The binder covers a mostly helical face of its target, a winged helix-turn-helix domain-containing protein from Burkholderia. Acidic side chains lie there beside a small hydrophobic patch, an arginine and a serine-bearing loop. The binder is a nanobody, numbered sequentially along its chain. All structures and outcomes here come from computer prediction, and none from measurement.

Target: MIQIGTLSVDFEQRDIRRQGASLRIGARALDILEVLHRASGSVVSKDDIMDAVWPGLIVEENRLQVHVATLRKALGTSRDLIKTVPGRGYLLVACASPGHRLDQ

Starting nanobody: QVQLQESGGGLVQPGGSLRLSCTASESYEDIIWNGWYRQISGKERELVARINTRRGRTDYSDSVKGRFTITRDNTKNTVYLQMNSLKRGDTAVYYCNALLRVEGRLDQIWGQGTQVTVSS

This is the structural model for those sequences.
């Protein structure tokens, strides 16, 4: 489990929790969160996110926006950790939380 | 079990150039991006450059734009970082990485790191 704002996330087990309670945010939203997390705070373009999450598919960009909104709602008071960078894409703030870079 | 092998680091004077290479141990078709990150001593690892494998789109951190160039040679499974006009502040361990999809899951792999030291 790693901590992303208010969420405890296990990407391998695909388990996401808030204060111990399981959340269901959908497989695509979790994939998006993982892509942003693995970019280590760098901006990820919309095209790169879509290539990673919907490989080989043609998907409308508003699909990405809907899932980002779901992630922000799940983050609650920590929603600002996912930033929209106009004209560029999205990033997840790389915070100094335990396990973020230390002992992987 | 793709592995990444970095090379090309070393000691260079300010204003000098180095070319880093990162070779994958085998061809892998589902790489979404290759990237170079660096860790300056006492600081968090930061993106230097990234290249999307399908689209060829590149991204650079502001601190290296105009000085560094990332390229990929698909025939050799190798990504390069050409570093020009090096400054003392570029001293760091440089890591290559790849984001890939394996059997429907995202996976990230890292090289071992190569030291770049800019000093007179």
């Amino acid at each position: 489990m790693i901590q992303i704002g208010t969420l405890s996330v296990d990407f391998e087990q695909r388990d996401i929790r808030r204060q111990g309670a399981s959340l269901r945010i959908g497989a695509r939203a979790l994939d998006i969160l993982e892509v942003l997390h693995r970019a280590s705070g760098s901006v990820v373009s919309k095209d790169d996110i879509m290539d990673a999450v919907w490989p080989g598919l043609i998907v409308e960009e508003n699909r990405l926006q809907v899932h980002v909104a779901t992630l922000r709602k799940a983050l609650g008071t920590s929603r600002d950790l996912i930033k929209t960078v106009p004209g560029r894409g999205y990033l997840l703030v790389a915070c100094a939380s335990p396990g973020h870079r230390l002992d992987q | 079990q793709v592995q990444l092998q970095e090379s090309g680091g070393g000691l260079v004077q300010p204003g000098g150039s180095l070319r880093l290479s990162c070779t994958a141990s085998e061809s892998y078709e589902d790489i979404i991006w290759n990237g170079w990150y660096r860790q300056i001593s006492g600081k968090e690892r930061e993106l230097v450059a990234r290249i999307n494998t399908r689209r060829g789109r590149t991204d650079y951190s502001d601190s290296v734009k105009g000085r560094f160039t990332i390229t990929r040679d698909n025939t050799k499974n190798t990504v390069y970082l050409q570093m020009n006009s090096l400054k003392r502040g570029d001293t760091a361990v440089y890591y290559c990485n790849a984001l890939l999809r394996v059997e429907g899951r995202l996976d990230q792999i890292w090289g071992q790191g190569t030291q770049v030291t800019v000093s007179s």

Each trial edits the parent sequence, the best design so far. Residues belong to the binder unless marked as the target's.

## Trial 1

Problem: Arg57 lies near target Arg88, and Arg105 grazes target Phe11 and Glu12. Arg101, in CDR3, salt-bridges target Asp31, hydrogen-bonds to the Ala52 backbone and rests on Pro55. Are p.Arg57Glu, p.Arg101Tyr and p.Arg105Ser predicted to make a weaker binder?

Solution: Yes, much weaker, with no reliable pose. Losing the Arg101 salt bridge is a plausible cause, though the edits cannot be separated.

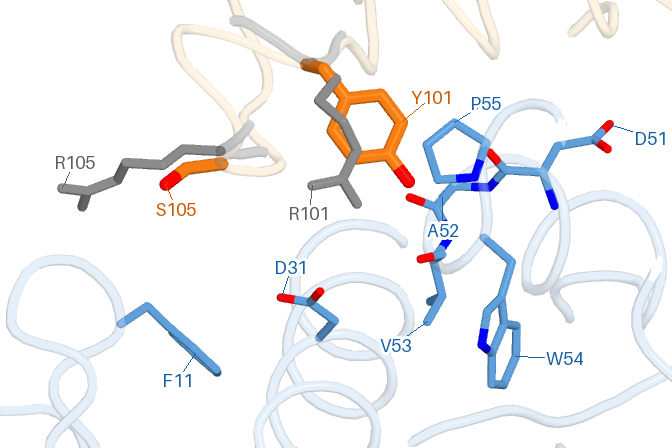
Edits p.Arg101Tyr and p.Arg105Ser, overlaid on the parent pose near target Phe11, Asp31 and Ala52, with old side chains gray, new ones orange and target residues blue. In every panel, a dashed line is a polar contact in that particular model; some don't hold up in repeat predictions, and the text doesn't count them.

## Trial 2

Problem: Gly104, in CDR3, makes no lasting target contact. Can you tell whether p.Gly104Asp improves predicted affinity?

Solution: No, predicted affinity is about steady. Aspartate also finds no partner, which probably explains why. The parent sequence stays.

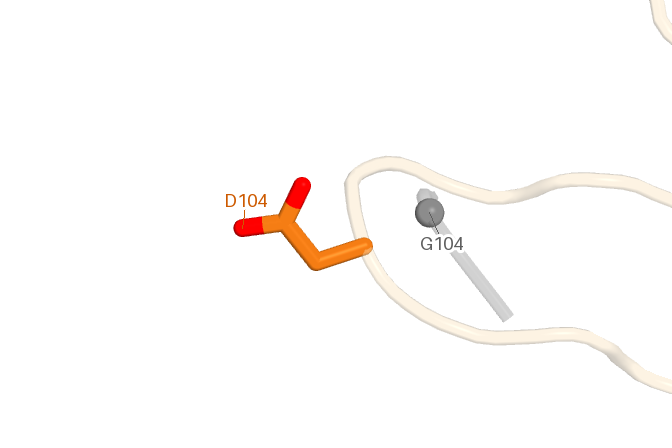
Edit p.Gly104Asp, with no target residue near enough to draw.

## Trial 3

Problem: In CDR2, Asn52 hydrogen-bonds to target Asp48 and Arg54 salt-bridges target Asp51; Arg105 is peripheral. Do p.Asn52Lys, p.Arg54His and p.Arg105Tyr make the modelled association less stable?

Solution: Yes, far less stable, and the binder's placement becomes uncertain. Lysine may be too long at 52, and mostly neutral histidine may pair poorly with aspartate.

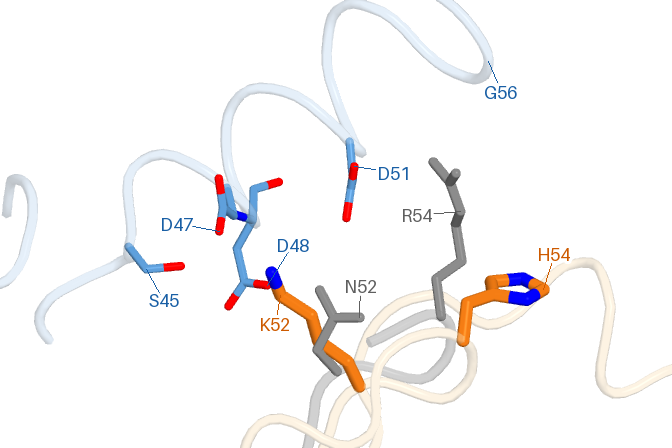
Edits p.Asn52Lys and p.Arg54His, overlaid on the parent pose near target Asp48 and Asp51.

## Trial 4

Problem: Arg101 bridges target Asp31 and Ala52, while Arg105 only brushes the target. Is the variant with p.Arg101Gly and p.Arg105Asn predicted to bind worse than the parent sequence?

Solution: Yes, far worse, without a dependable pose. Glycine removes the entire side chain at 101, probably the costlier change.

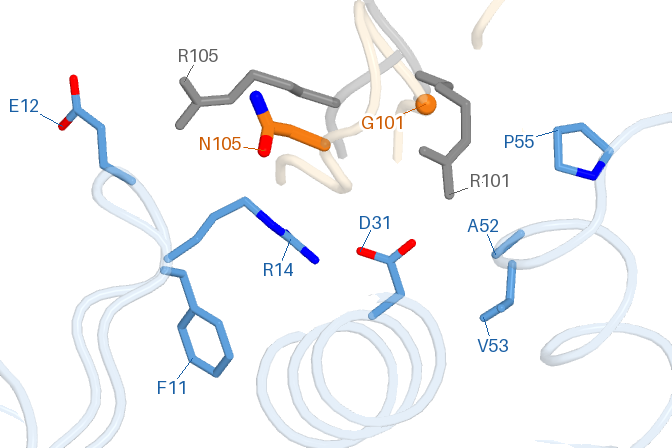
Edits p.Arg101Gly and p.Arg105Asn, overlaid on the parent pose near target Glu12, Asp31 and Ala52.

## Trial 5

Problem: Arg55, in CDR2, salt-bridges target Asp47 and Asp51, Arg101 pairs with target Asp31, and Arg105 skims target Glu12. Could p.Arg55Asn, p.Arg101Lys and p.Arg105Asp give a tighter predicted hold?

Solution: No, a much looser one, with no settled pose. Removing positive charge and adding negative charge probably suits this acidic face badly.

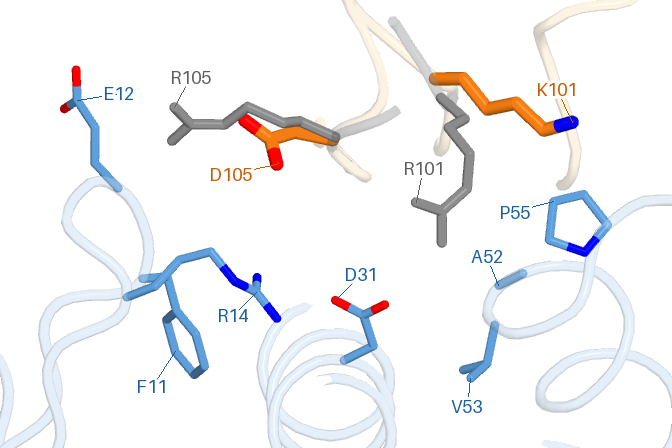
Edits p.Arg101Lys and p.Arg105Asp, overlaid on the parent pose near target Glu12, Arg14 and Asp31.

## Trial 6

Problem: Arg50, in CDR2, hydrogen-bonds to target Ser42 and the Val43 backbone; Arg101 engages target Asp31 and Ala52. Do p.Arg50Leu and p.Arg101Lys strengthen or weaken the modelled complex?

Solution: They weaken it greatly, leaving the pose uncertain. Leucine's side chain cannot hydrogen-bond, and lysine lacks arginine's broad, forked tip. Either could be responsible.

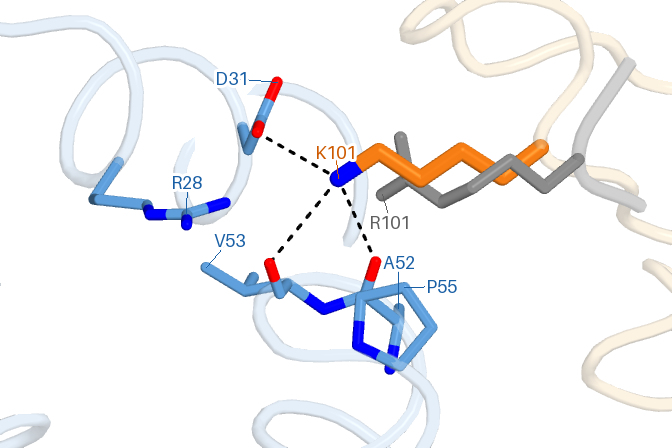
Edit p.Arg101Lys near target Asp31, Ala52 and Pro55.

## Trial 7

Problem: Asn52 touches and hydrogen-bonds to target Asp48, while Glu103, in CDR3, has no regular partner. Do p.Asn52Thr and p.Glu103Gly make a weaker binder in the prediction?

Solution: No, a stronger one, and both edits are kept. Thr52 rests against target Asp48 without the hydrogen bond, Gly103 stays unengaged, and Trp33 gains contact with target Arg38. A closer fit or less negative charge may help, but neither edit is tested alone.

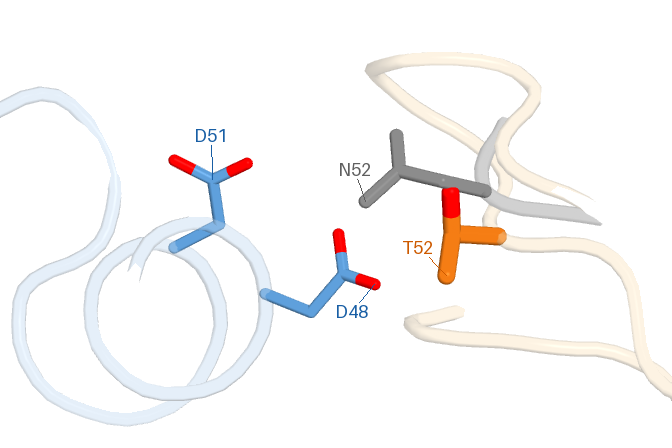
Edit p.Asn52Thr beside target Asp48 and Asp51.

## Trial 8

Problem: In the new parent sequence, Arg57 of CDR2 hydrogen-bonds to target Ser45 and salt-bridges Asp48. Would you say p.Arg57Thr improves predicted affinity?

Solution: Yes, predicted affinity improves greatly, and the edit is carried forward. Thr57 hydrogen-bonds to target Asp48. A short hydroxyl side chain may meet this aspartate with less crowding and less loss of freedom than arginine, outweighing the lost salt bridge.

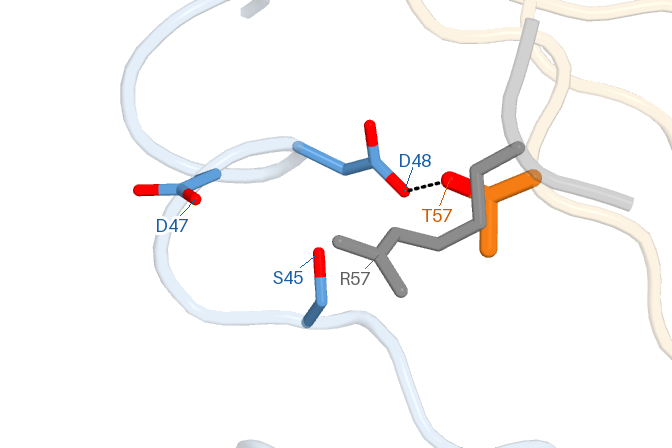
Edit p.Arg57Thr near target Ser45, Asp47 and Asp48.

## Trial 9

Problem: Leu106, in CDR3, lies against Asp31 and Glu34 on a target helix. Does p.Leu106Thr make the computed association less stable?

Solution: Yes, much less stable. Thr106 hydrogen-bonds to target Glu34 and Arg105 to the target Phe11 backbone, but the Thr57 hydrogen bond and Arg101 salt bridge disappear. The shorter, β-branched side chain may seat the loop differently.

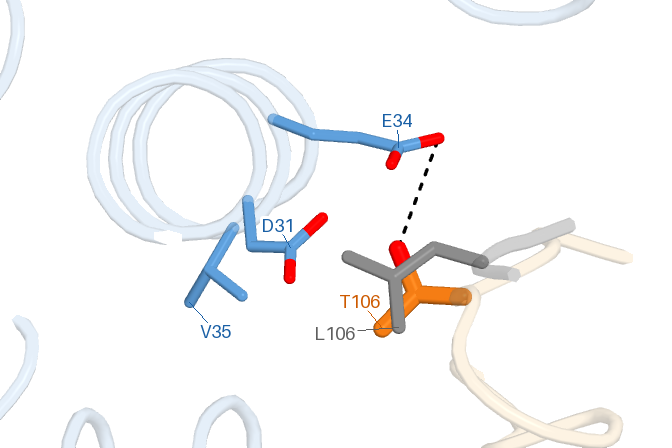
Edit p.Leu106Thr beside target Asp31, Glu34 and Val35.

## Trial 10

Problem: Leu99, in CDR3, leans on target Arg38, and Arg101 pairs with target Asp31. Is the variant with p.Leu99Gly and p.Arg101Lys expected to bind worse than the parent sequence?

Solution: Yes, far worse, with no trustworthy pose. Glycine may leave a gap and loosen CDR3. Lys101 again accompanies a large loss, though never as the sole edit.

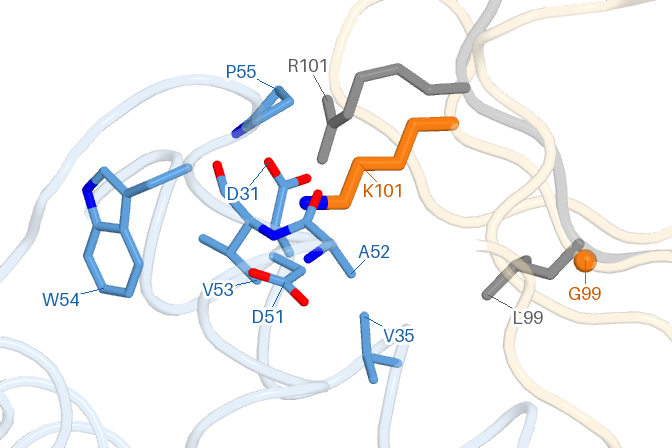
Edits p.Leu99Gly and p.Arg101Lys, overlaid on the parent pose near target Asp31, Val35 and Ala52.

## Trial 11

Problem: Leu106 sits against target Asp31 and Glu34. Could p.Leu106Val tighten the predicted hold?

Solution: No, it is much looser. Val106 touches the same residues, so the contacts do not explain the drop. Valine shares threonine's short, β-branched shape, suggesting that shape matters more here than polarity.

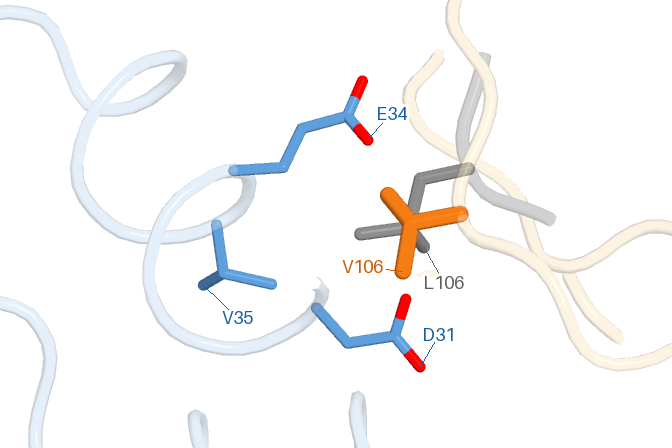
Edit p.Leu106Val beside target Asp31, Glu34 and Val35.

## Trial 12

Problem: Asp30, in CDR1, has no stable contact, Asp59 in CDR2 grazes target Ser42 and Val43, and Gln108 in CDR3 touches target Arg38. Do p.Asp30Gly, p.Asp59His and p.Gln108Glu strengthen or weaken the predicted complex?

Solution: They strengthen it, and all three join the parent sequence. Glu108 adds a salt bridge to target Arg38, His59 settles against target Ser42, and Gly30 remains unengaged. Arg105 also leaves the like-charged target Arg14. Better charge matching is a likely reason, but no edit can be singled out.

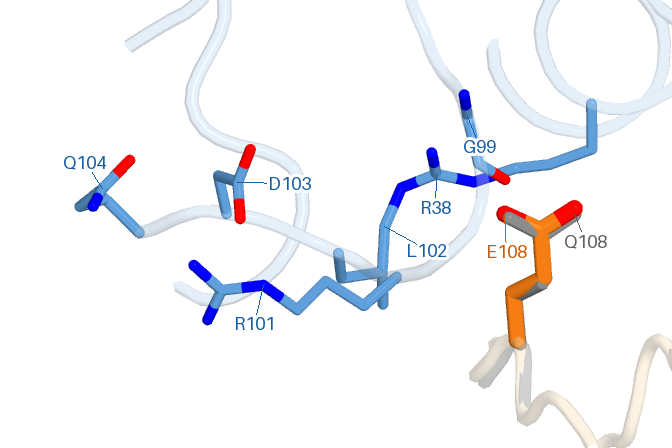
Edit p.Gln108Glu near target Arg38, Arg101 and Leu102.

## Trial 13

Problem: Arg55 touches target Asp47 and salt-bridges Asp51; Leu99 meets target Arg38. Are p.Arg55Glu and p.Leu99Tyr predicted to make a weaker binder?

Solution: Yes, much weaker. Glu55 hydrogen-bonds to target Ser45 but sits near Asp47 and Asp48, while Tyr99 contacts target Val35 and Arg38. The binder shifts, losing the Thr57 hydrogen bond and the contacts of framework Tyr37 with target Arg38 and Ser40. Repulsion probably contributes, and tyrosine's bulk may too.

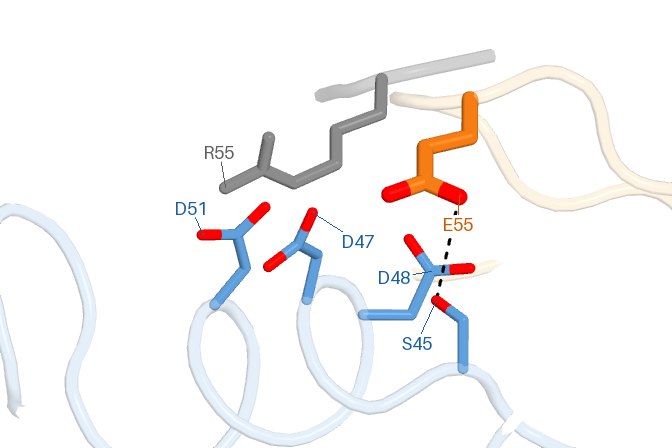
Edit p.Arg55Glu among target Ser45, Asp47, Asp48 and Asp51.

## Trial 14

Problem: Arg50 hydrogen-bonds to target Ser42 and Val43, Thr57 does so to target Asp48, and Glu108 pairs with target Arg38. Please say whether p.Arg50Trp, p.Thr57Lys and p.Glu108Asn improve predicted affinity.

Solution: No, predicted affinity drops steeply and no clear pose emerges. Three polar contacts are disturbed together, so the cause is unresolved, although lysine restores a long, positive side chain at 57.

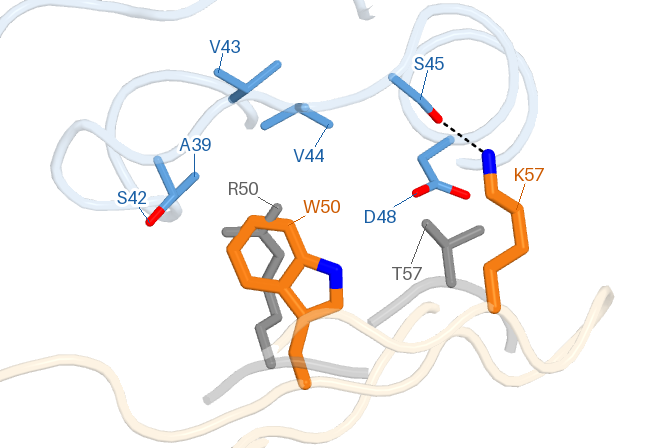
Edits p.Arg50Trp and p.Thr57Lys near target Ser42, Val43 and Asp48.

## Trial 15

Problem: Arg55 contacts target Asp47 and Asp51, and Leu106 now touches target Glu34. Do p.Arg55Tyr and p.Leu106His make the modelled association less stable?

Solution: No, stability is about the same, and the parent sequence stays. Tyr55 lies against target Asp47 and Asp48. His106 touches target Asp31 and Val35 and hydrogen-bonds to the Ala52 backbone. Arg101 gains a bond to the target Val53 backbone, but it nears target Arg28, and Arg105 nears target Arg14. Gains and losses may cancel.

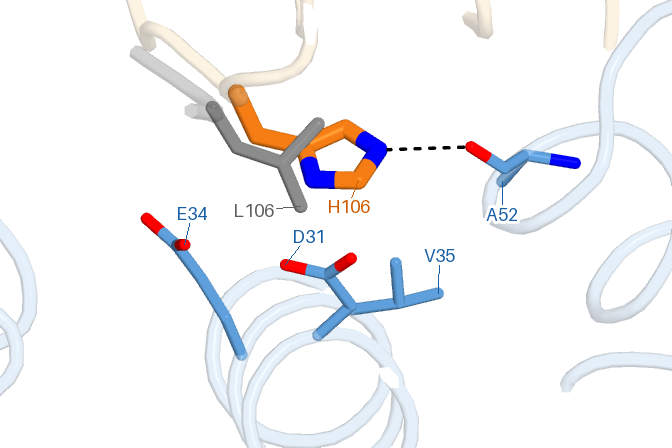
Edit p.Leu106His near target Asp31, Val35 and Ala52.

## Trial 16

Problem: Trp33, in CDR1, covers target Val35, Arg38, Ala39 and Val44. Thr52 touches target Asp48, and Glu108 salt-bridges target Arg38. Is the variant with p.Trp33Asp, p.Thr52Ala and p.Glu108Tyr predicted to bind worse than the parent sequence?

Solution: Yes, far worse, with its placement in doubt. A small, charged residue on the hydrophobic patch is a likely cause, though the salt bridge is sacrificed too.

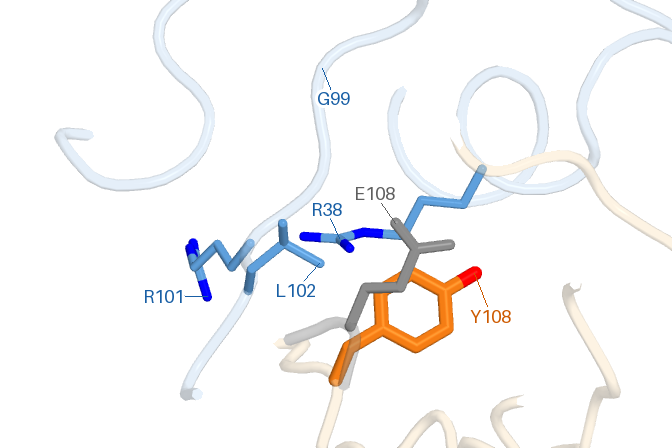
Edit p.Glu108Tyr near target Arg38, Arg101 and Leu102.

## Trial 17

Problem: Trp33 spans target Val35, Arg38, Ala39 and Val44. Could p.Trp33Ile give a tighter computed hold?

Solution: No, a far looser one, without a reliable pose. Hydrophobicity alone appears insufficient; the patch probably needs tryptophan's broad, flat ring.

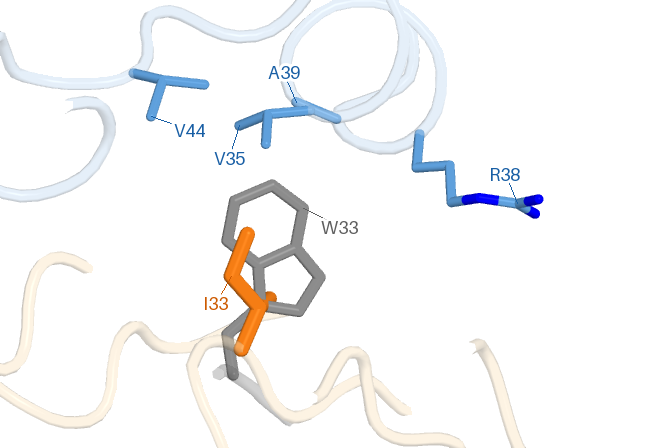
Edit p.Trp33Ile at target Val35, Arg38, Ala39 and Val44.

## What the predictions favor

The best design comes from trial 12 and carries p.Asp30Gly, p.Asn52Thr, p.Arg57Thr, p.Asp59His, p.Glu103Gly and p.Gln108Glu. It is predicted to bind far better than the start, with a confidently modelled interface.

Final nanobody: QVQLQESGGGLVQPGGSLRLSCTASESYEGIIWNGWYRQISGKERELVARITTRRGTTHYSDSVKGRFTITRDNTKNTVYLQMNSLKRGDTAVYYCNALLRVGGRLDEIWGQGTQVTVSS

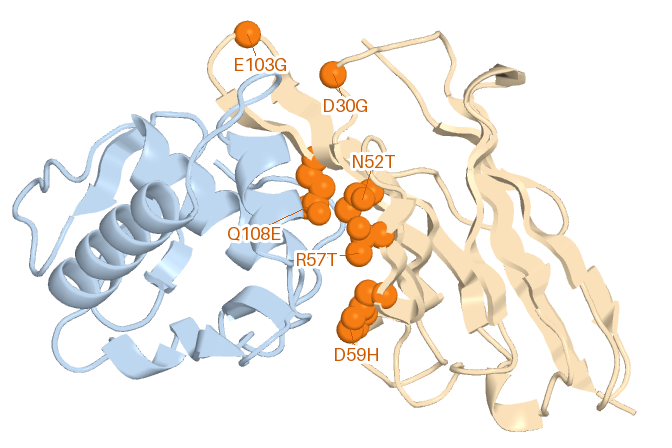
The final complex, with the target pale blue, the binder pale orange and side chains differing from the start as orange spheres.

Single edits give the firmest lessons. The predictions favor tryptophan at 33 on the hydrophobic patch, threonine over arginine at 57 beside target Asp48, and leucine over short, β-branched residues at 106.

Combined edits support the rest more tentatively. They favor Arg101 at target Asp31, Arg50 at the target's Ser42 loop, and Leu99 and Glu108 around target Arg38. Compact Thr52 suits target Asp48, and His59 suits target Ser42. Arg54 and Arg55 face the target's aspartates, although Tyr55 is tolerated alongside His106.

The predictions argue against shrinking Trp33, placing an acid at 55, or assuming that lysine can replace Arg101. Overall, they favor matching local charge with side chains that also fit the available space.